# Substitutions in a minibinder against an RNA-binding S4 domain protein

The target was an RNA-binding S4 domain protein from Bacteroidota, possibly just one domain of it. The binding site spanned helices, strands and loops.

Target sequence: MSLRIDKYVWFVRLAKTRTLSTELVQKNRIKLNNNPVKPSKEVKIGDTISIIKNNATFSYKIKDLLDRRVGAKLVSDYLIDITDPLELEKFKTYQEAQSVYREYGTGRPSRKDRDNFDSFFEWLEDDDED

Starting binder, 69 residues: QISFEEAKRLADELIREFNALPKVSKADKLIFKFLVEQFEQYVEKGDHKDSEVALSFMKGRVEYVKEQQ

All structures and outcomes here were computed, so statements about binding describe predicted interface quality, with no experiment behind them.

The starting binder met the target through helices 2 and 3. Each mutant was made from, and compared with, the best design so far, which I call the template. Substitutions were carried forward only where I say so.

## Tyr42 to Asp, Phe57 to Tyr and Gly60 to Asp

For this triple mutant, predicted affinity declined sharply. In the template, Tyr42 lay against target Phe121, Phe57 against target Tyr60, Val75 and Asp81, and Gly60 close to target Ser76 and Ile80. The mutant could not be placed reliably. Adding polar groups at these spots may have spoiled the packing, but no single substitution could be blamed.

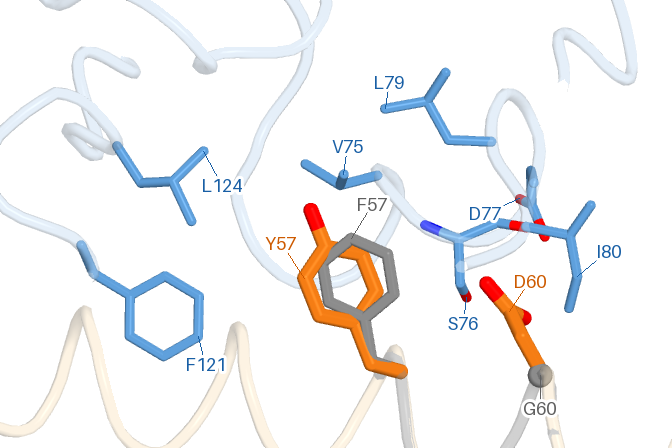
Phe57 to Tyr and Gly60 to Asp, laid onto the template's pose near target Val75, Ser76 and Ile80, with old side chains gray, new ones orange and target residues blue. Dashes in these pictures mark polar contacts in a single prediction; a bond that most other predictions lack is treated as absent in the text.

## Arg61 to Tyr

The Tyr61 mutant was predicted to lose affinity. Arg61, on helix 3, had hydrogen-bonded to the backbone of target Asp81. With tyrosine there was no trustworthy pose, so a poor fit of the rigid ring was only a guess.

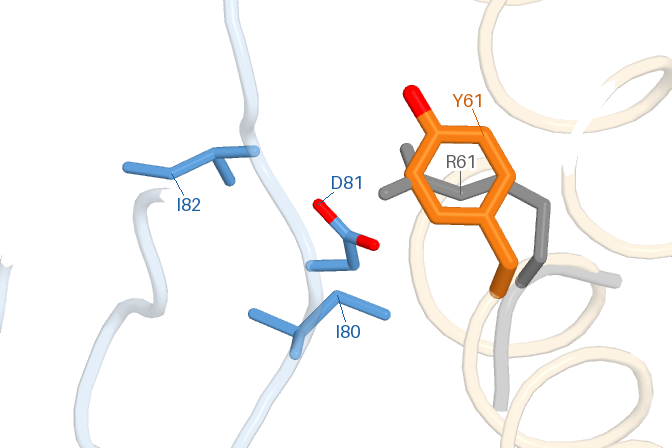
Arg61 to Tyr beside target Ile80, Asp81 and Ile82.

## Phe57 to Gln

With Phe57 changed to Gln, the binder was expected to bind less strongly. The ring had rested on target Tyr60, Val75 and Asp81, and the mutant had no dependable pose. A polar amide was probably a poor match for this largely hydrophobic patch.

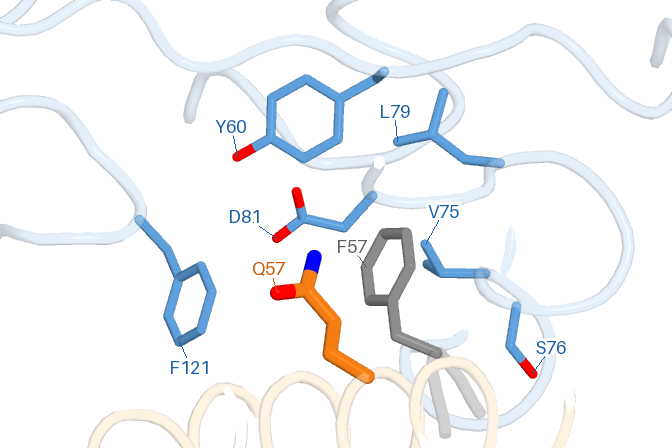
Phe57 to Gln among target Tyr60, Val75, Leu79 and Asp81.

## Leu30 to Lys

For the Lys30 mutant, modelled affinity held steady. Both side chains reached from helix 2 to target Pro85. Lysine has a long hydrocarbon stem, which could plausibly stand in for leucine while its charge stayed in water.

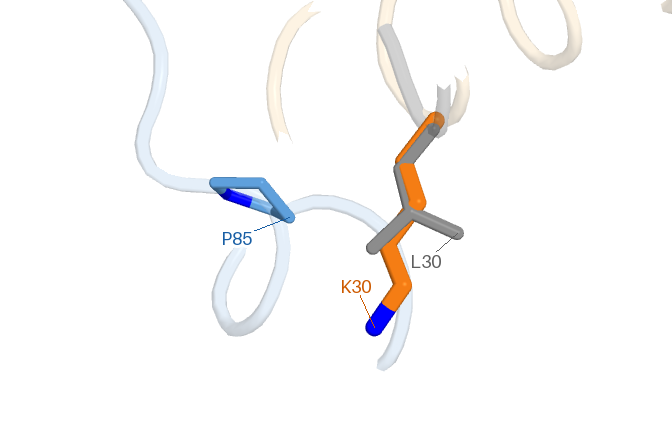
Leu30 to Lys next to target Pro85.

## Gln41 to Glu

The Glu41 mutant kept about the same predicted affinity. Gln41, on helix 2, had leaned on target Phe117, whereas glutamate only grazed target Phe117 and Gln95. That packing apparently contributed little.

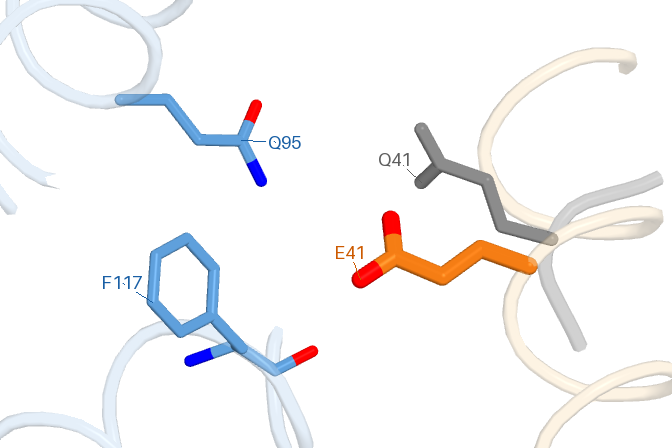
Gln41 to Glu near target Gln95 and Phe117.

## Ile31 to Arg

With Ile31 changed to Arg, the binder was predicted to bind far more strongly. Isoleucine, on helix 2, had touched target Leu88. Arginine instead lay along target Ile82 and hydrogen-bonded to the backbone of target Ile82 and Thr83. Its long reach and multiple donors suit exposed backbone carbonyls, which likely explained much of the gain.

Elsewhere, binder Asp50 gained a hydrogen bond to target Ser119, and binder Ala54 met target Phe121. This mutant became the template.

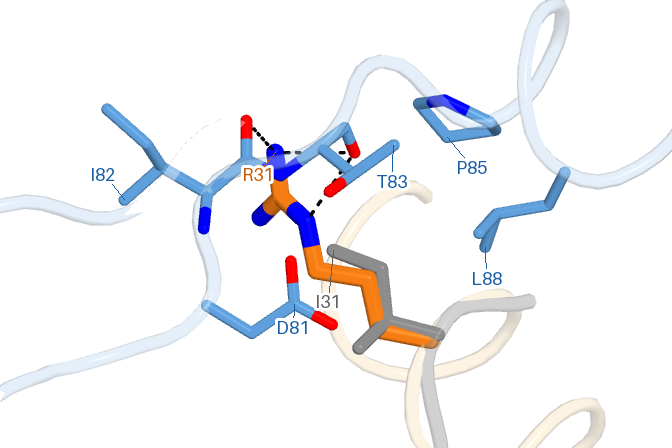
Ile31 to Arg with target Ile82, Thr83 and Leu88.

## Lys49 to Glu

For the Glu49 mutant, computed affinity improved greatly. Lys49, on helix 3, had only brushed Asp127 and Asp128 in the target's acidic tail. Glutamate formed salt bridges with target Arg13 and Arg69, suggesting that this basic pair was the more useful partner.

Contacts toward the target's C terminus also shifted. Binder Gln38 and Tyr42 hydrogen-bonded to the backbone of target Phe120 and Phe121, respectively, and binder Lys45 paired with target Glu122. The recent contacts of binder Asp50 and Ala54 disappeared, as did that of Val53 with target Leu124. Glu49 joined Arg31 in the template.

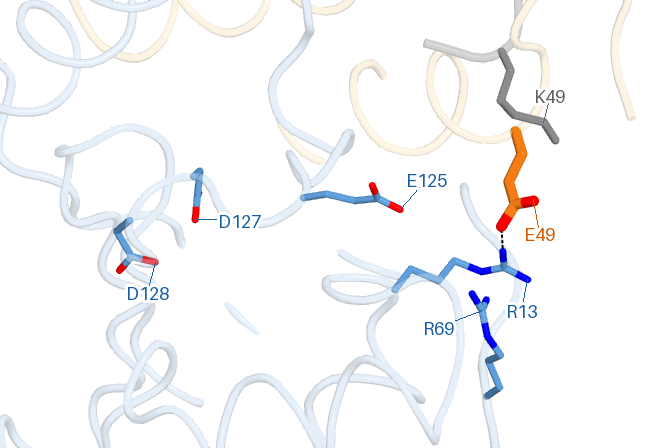
Lys49 to Glu with target Arg13, Arg69, Asp127 and Asp128.

## Phe34 to Ile

The Ile34 mutant lost affinity in the prediction. Phe34, on helix 2, had spanned target Phe58, Leu88, Phe91 and Lys92, while isoleucine reached only Leu88 and Phe91. Binder Leu30 moved from target Pro85 to Leu88 and Glu89, and binder Arg31 and Gln38 lost their bonds to target Ile82 and Phe120. The shorter, branched side chain seemed to underfill the site and unsettle its neighbours.

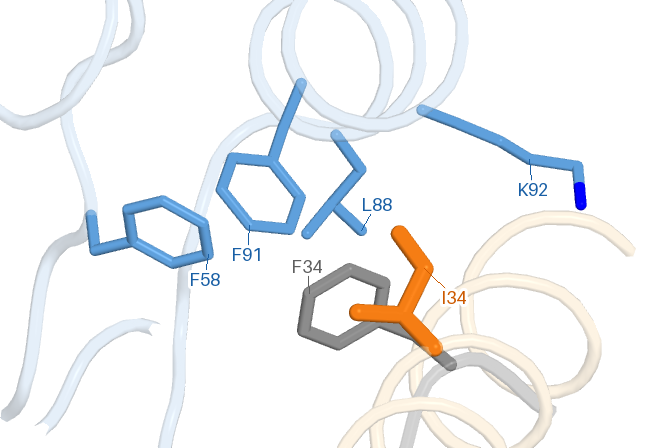
Phe34 to Ile against target Phe58, Leu88, Phe91 and Lys92.

## Phe34 to Leu, Gln41 to Met and Glu49 to Asp

With these three substitutions, the binder was expected to bind much less strongly. Leu34 missed target Phe58, and Met41 gave up the hydrogen bond that Gln41 made to target Gln95 in this template. Asp49 kept the negative charge but lost the bridges to target Arg13 and Arg69, perhaps because it was a methylene shorter. Binder Arg31 also let go of target Ile82, and binder Glu37 of target Lys92. The individual costs could not be separated.

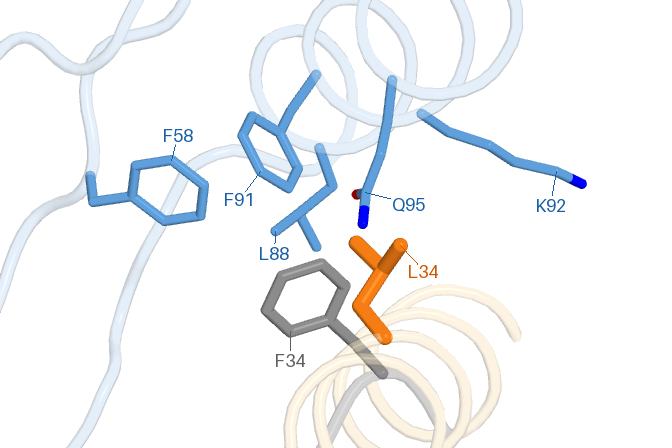
Phe34 to Leu among target Phe58, Leu88, Phe91 and Lys92.

## Lys59 to Arg

For the Arg59 mutant, predicted affinity was essentially unchanged. Neither residue made a lasting target contact from this helix 3 position, and the charge stayed the same.

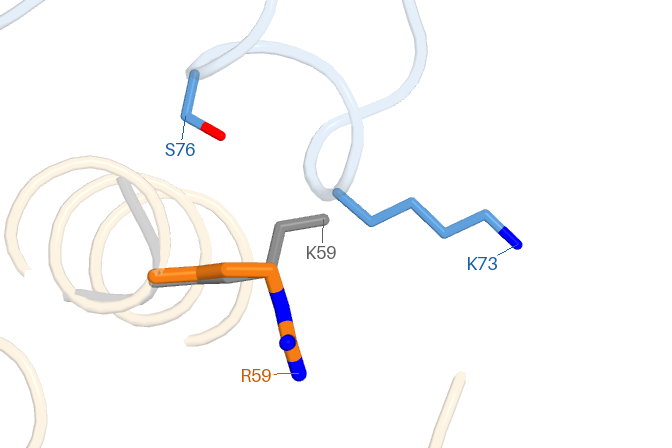
Lys59 to Arg near target Lys73 and Ser76.

## Ala27 to Tyr, Lys59 to Asn and Arg61 to Tyr

This mutant suffered a large loss of predicted affinity. Tyr27 sat on target Pro85 as alanine had, and Asn59, like lysine, had no steady partner. Tyr61 traded the backbone bond to target Asp81 for packing on target Ile80, while binder Gln38 lost its bond to target Phe120. Tyr61 was a suspect, having been unfavorable alone, but these modest contact changes did not explain so large a drop.

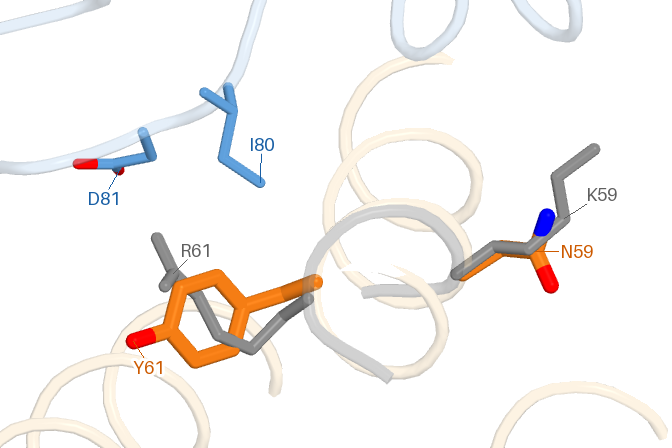
Arg61 to Tyr and Lys59 to Asn with target Ile80 and Asp81, the template laid onto the mutant's pose.

## Glu49 to Arg

With Glu49 changed to Arg, the binder was predicted to bind far less strongly. The salt bridges to target Arg13 and Arg69 vanished, and arginine merely skimmed target Ala72. The contacts near the target's C terminus largely reverted to those seen with Lys49. Both positive residues thus fared much worse than glutamate, as expected opposite a basic patch.

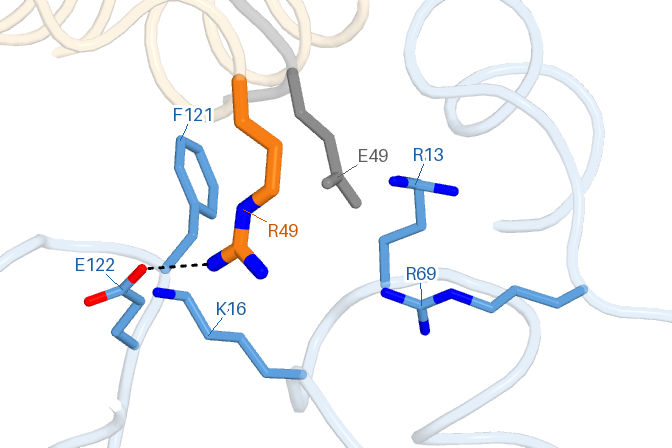
Glu49 to Arg with target Arg13, Lys16 and Arg69.

## Tyr64 to Phe

For the Phe64 mutant, computed affinity stayed about level. Either ring on helix 3 covered target Ile80, so the hydroxyl appeared dispensable.

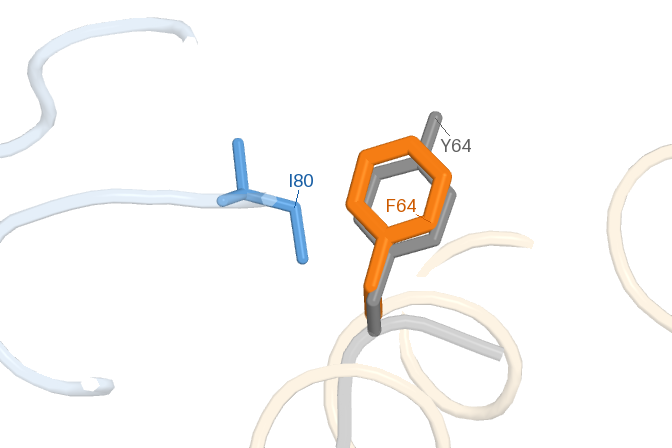
Tyr64 to Phe beside target Ile80.

## Arg61 to Met

The Met61 mutant was predicted to keep its affinity. Methionine lost the backbone hydrogen bond to target Asp81 and made only glancing contact with that residue and target Ile80. The bond therefore looked unnecessary in this template. Tyrosine's earlier cost may have come from its bulk and stiffness, since arginine and methionine are both flexible.

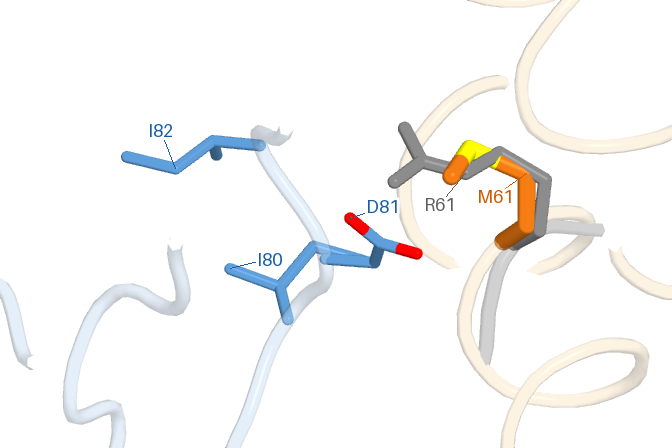
Arg61 to Met near target Ile80, Asp81 and Ile82.

## Asp47 to Glu

With Asp47 changed to Glu, the binder was expected to bind about as strongly. This loop position lost its salt bridge to target Lys16, and binder Gln38 lost its bond to target Phe120. Neither seemed important, a reminder that salt bridges vary widely in value.

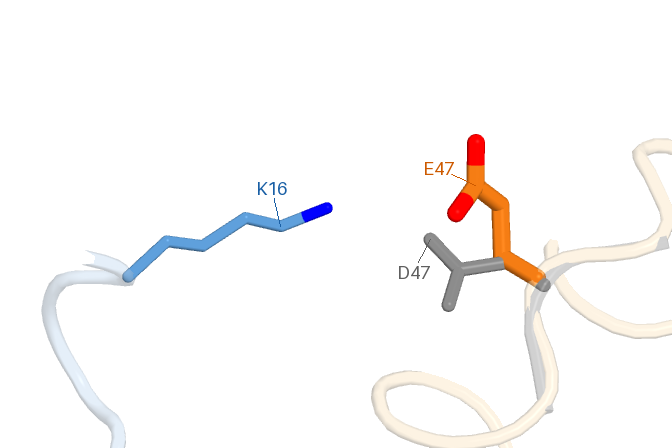
Asp47 to Glu near target Lys16, the template laid onto the mutant's pose.

## Gly60 to Tyr

For the Tyr60 mutant, modelled affinity fell steeply. Glycine had scarcely met target Ser76 and Ile80, and tyrosine packed against both. Binder Val53 also reached target Val75, but binder Ser56 lost its backbone bond to that residue and Tyr64 came off target Ile80. The ring probably wedged into a place where helix 3 needed to lie close. The earlier mutant containing Asp60 fitted this reading without proving it.

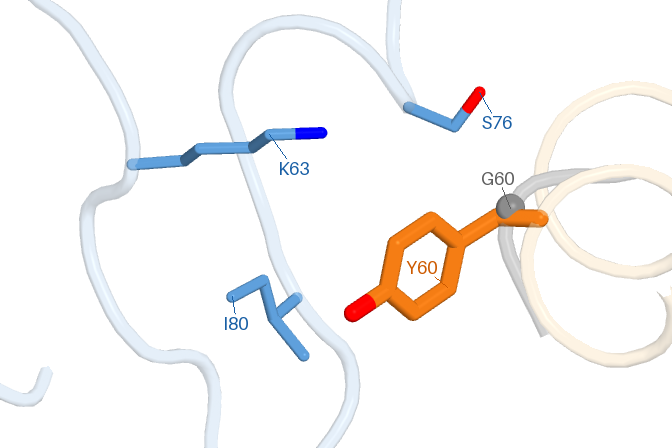
Gly60 to Tyr with target Lys63, Ser76 and Ile80.

## Leu35 to Gln, Val53 to Ile and Lys59 to Arg

This triple mutant gained predicted affinity. Gln35 lightly touched target Asp81, where leucine had made no stable contact. Ile53 kept valine's packing on target Arg13 and Ala72 but left target Phe121, and Arg59 now hydrogen-bonded to the backbone of target Lys73. Binder Phe57 picked up target Asp81, while binder Gln38, Tyr42 and Ser56 lost bonds to target Phe120, Ser119 and Val75, respectively.

Arg59 alone had been neutral, so the gain presumably involved the other substitutions or the combination. All three entered the template.

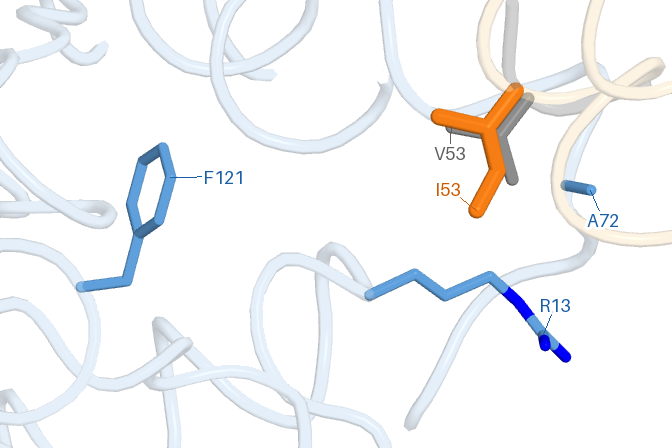
Val53 to Ile among target Arg13, Ala72 and Phe121.

## Arg31 to Phe, Phe34 to Val and Ser56 to Leu

With these substitutions, the binder was predicted to bind much more weakly, and no reliable pose emerged. Phenylalanine could not supply Arg31's bonds to the backbone of target Ile82 and Thr83, and valine offered far less surface than Phe34. Leucine lacked the hydroxyl of Ser56, which had been hydrogen-bonded to target Lys73 and Ser76. Any of the three could have contributed.

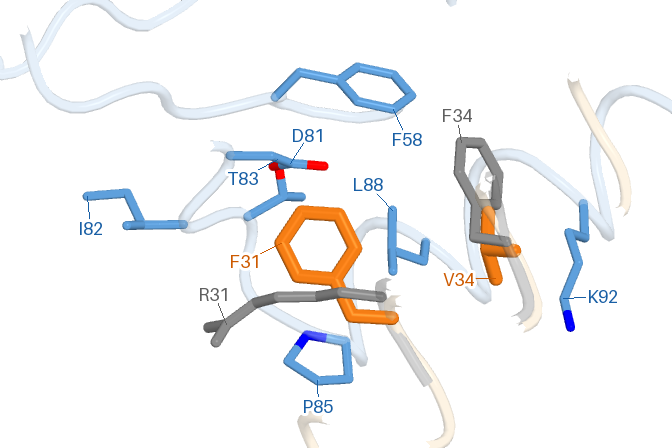
Arg31 to Phe and Phe34 to Val, laid onto the template's pose near target Phe58, Ile82, Thr83 and Leu88.

## Phe57 to Met

For the Met57 mutant, predicted affinity held roughly steady. Methionine kept the packing on target Tyr60 and Leu79 but not on target Val75 and Asp81. Set against the earlier loss with glutamine, this suggested that hydrophobic character mattered more than an aromatic ring.

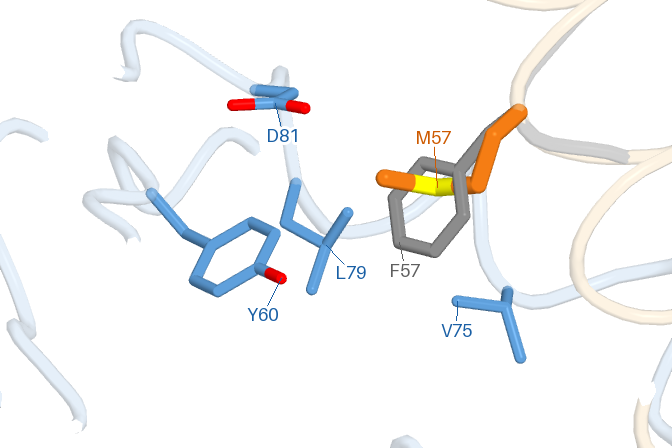
Phe57 to Met with target Tyr60, Val75, Leu79 and Asp81, the template laid onto the mutant's pose.

## The best design and what the target wanted

The best design carried Ile31 to Arg, Leu35 to Gln, Lys49 to Glu, Val53 to Ile and Lys59 to Arg. Its interface was confidently modelled, and its predicted binding was far better than that of the starting binder.

Final sequence: QISFEEAKRLADELIREFNALPKVSKADKLRFKFQVEQFEQYVEKGDHEDSEIALSFMRGRVEYVKEQQ

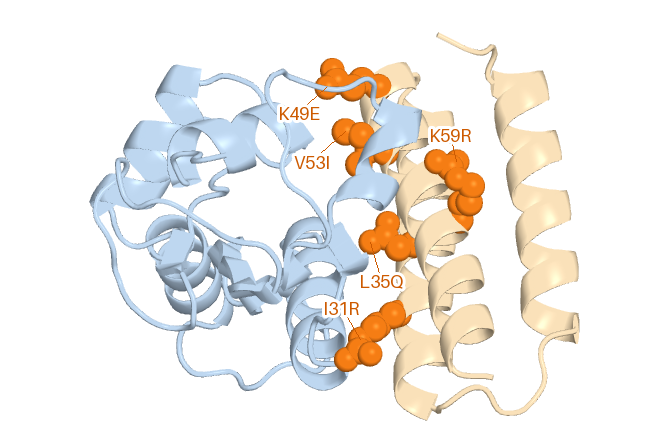
The final complex, with the target pale blue, the binder pale orange and side chains that differ from the start as orange spheres.

On binder helix 2, the predictions favored arginine at 31, bonding to the backbone of target Ile82 and Thr83, and phenylalanine at 34, spanning target Phe58, Leu88, Phe91 and Lys92. On helix 3, they favored glutamate at 49 opposite target Arg13 and Arg69, a hydrophobic residue at 57 and glycine at 60. Gln35, Ile53 and Arg59 were favored as a set, and Ser56 looked worth keeping, although it was never changed alone.

Binder positions 30, 41, 47 and 64 tolerated the single substitutions tried, and 61 accepted flexible methionine. The predictions argued against a smaller aliphatic residue at 34, positive charge at 49, a polar amide at 57, bulk at 60 and tyrosine at 61.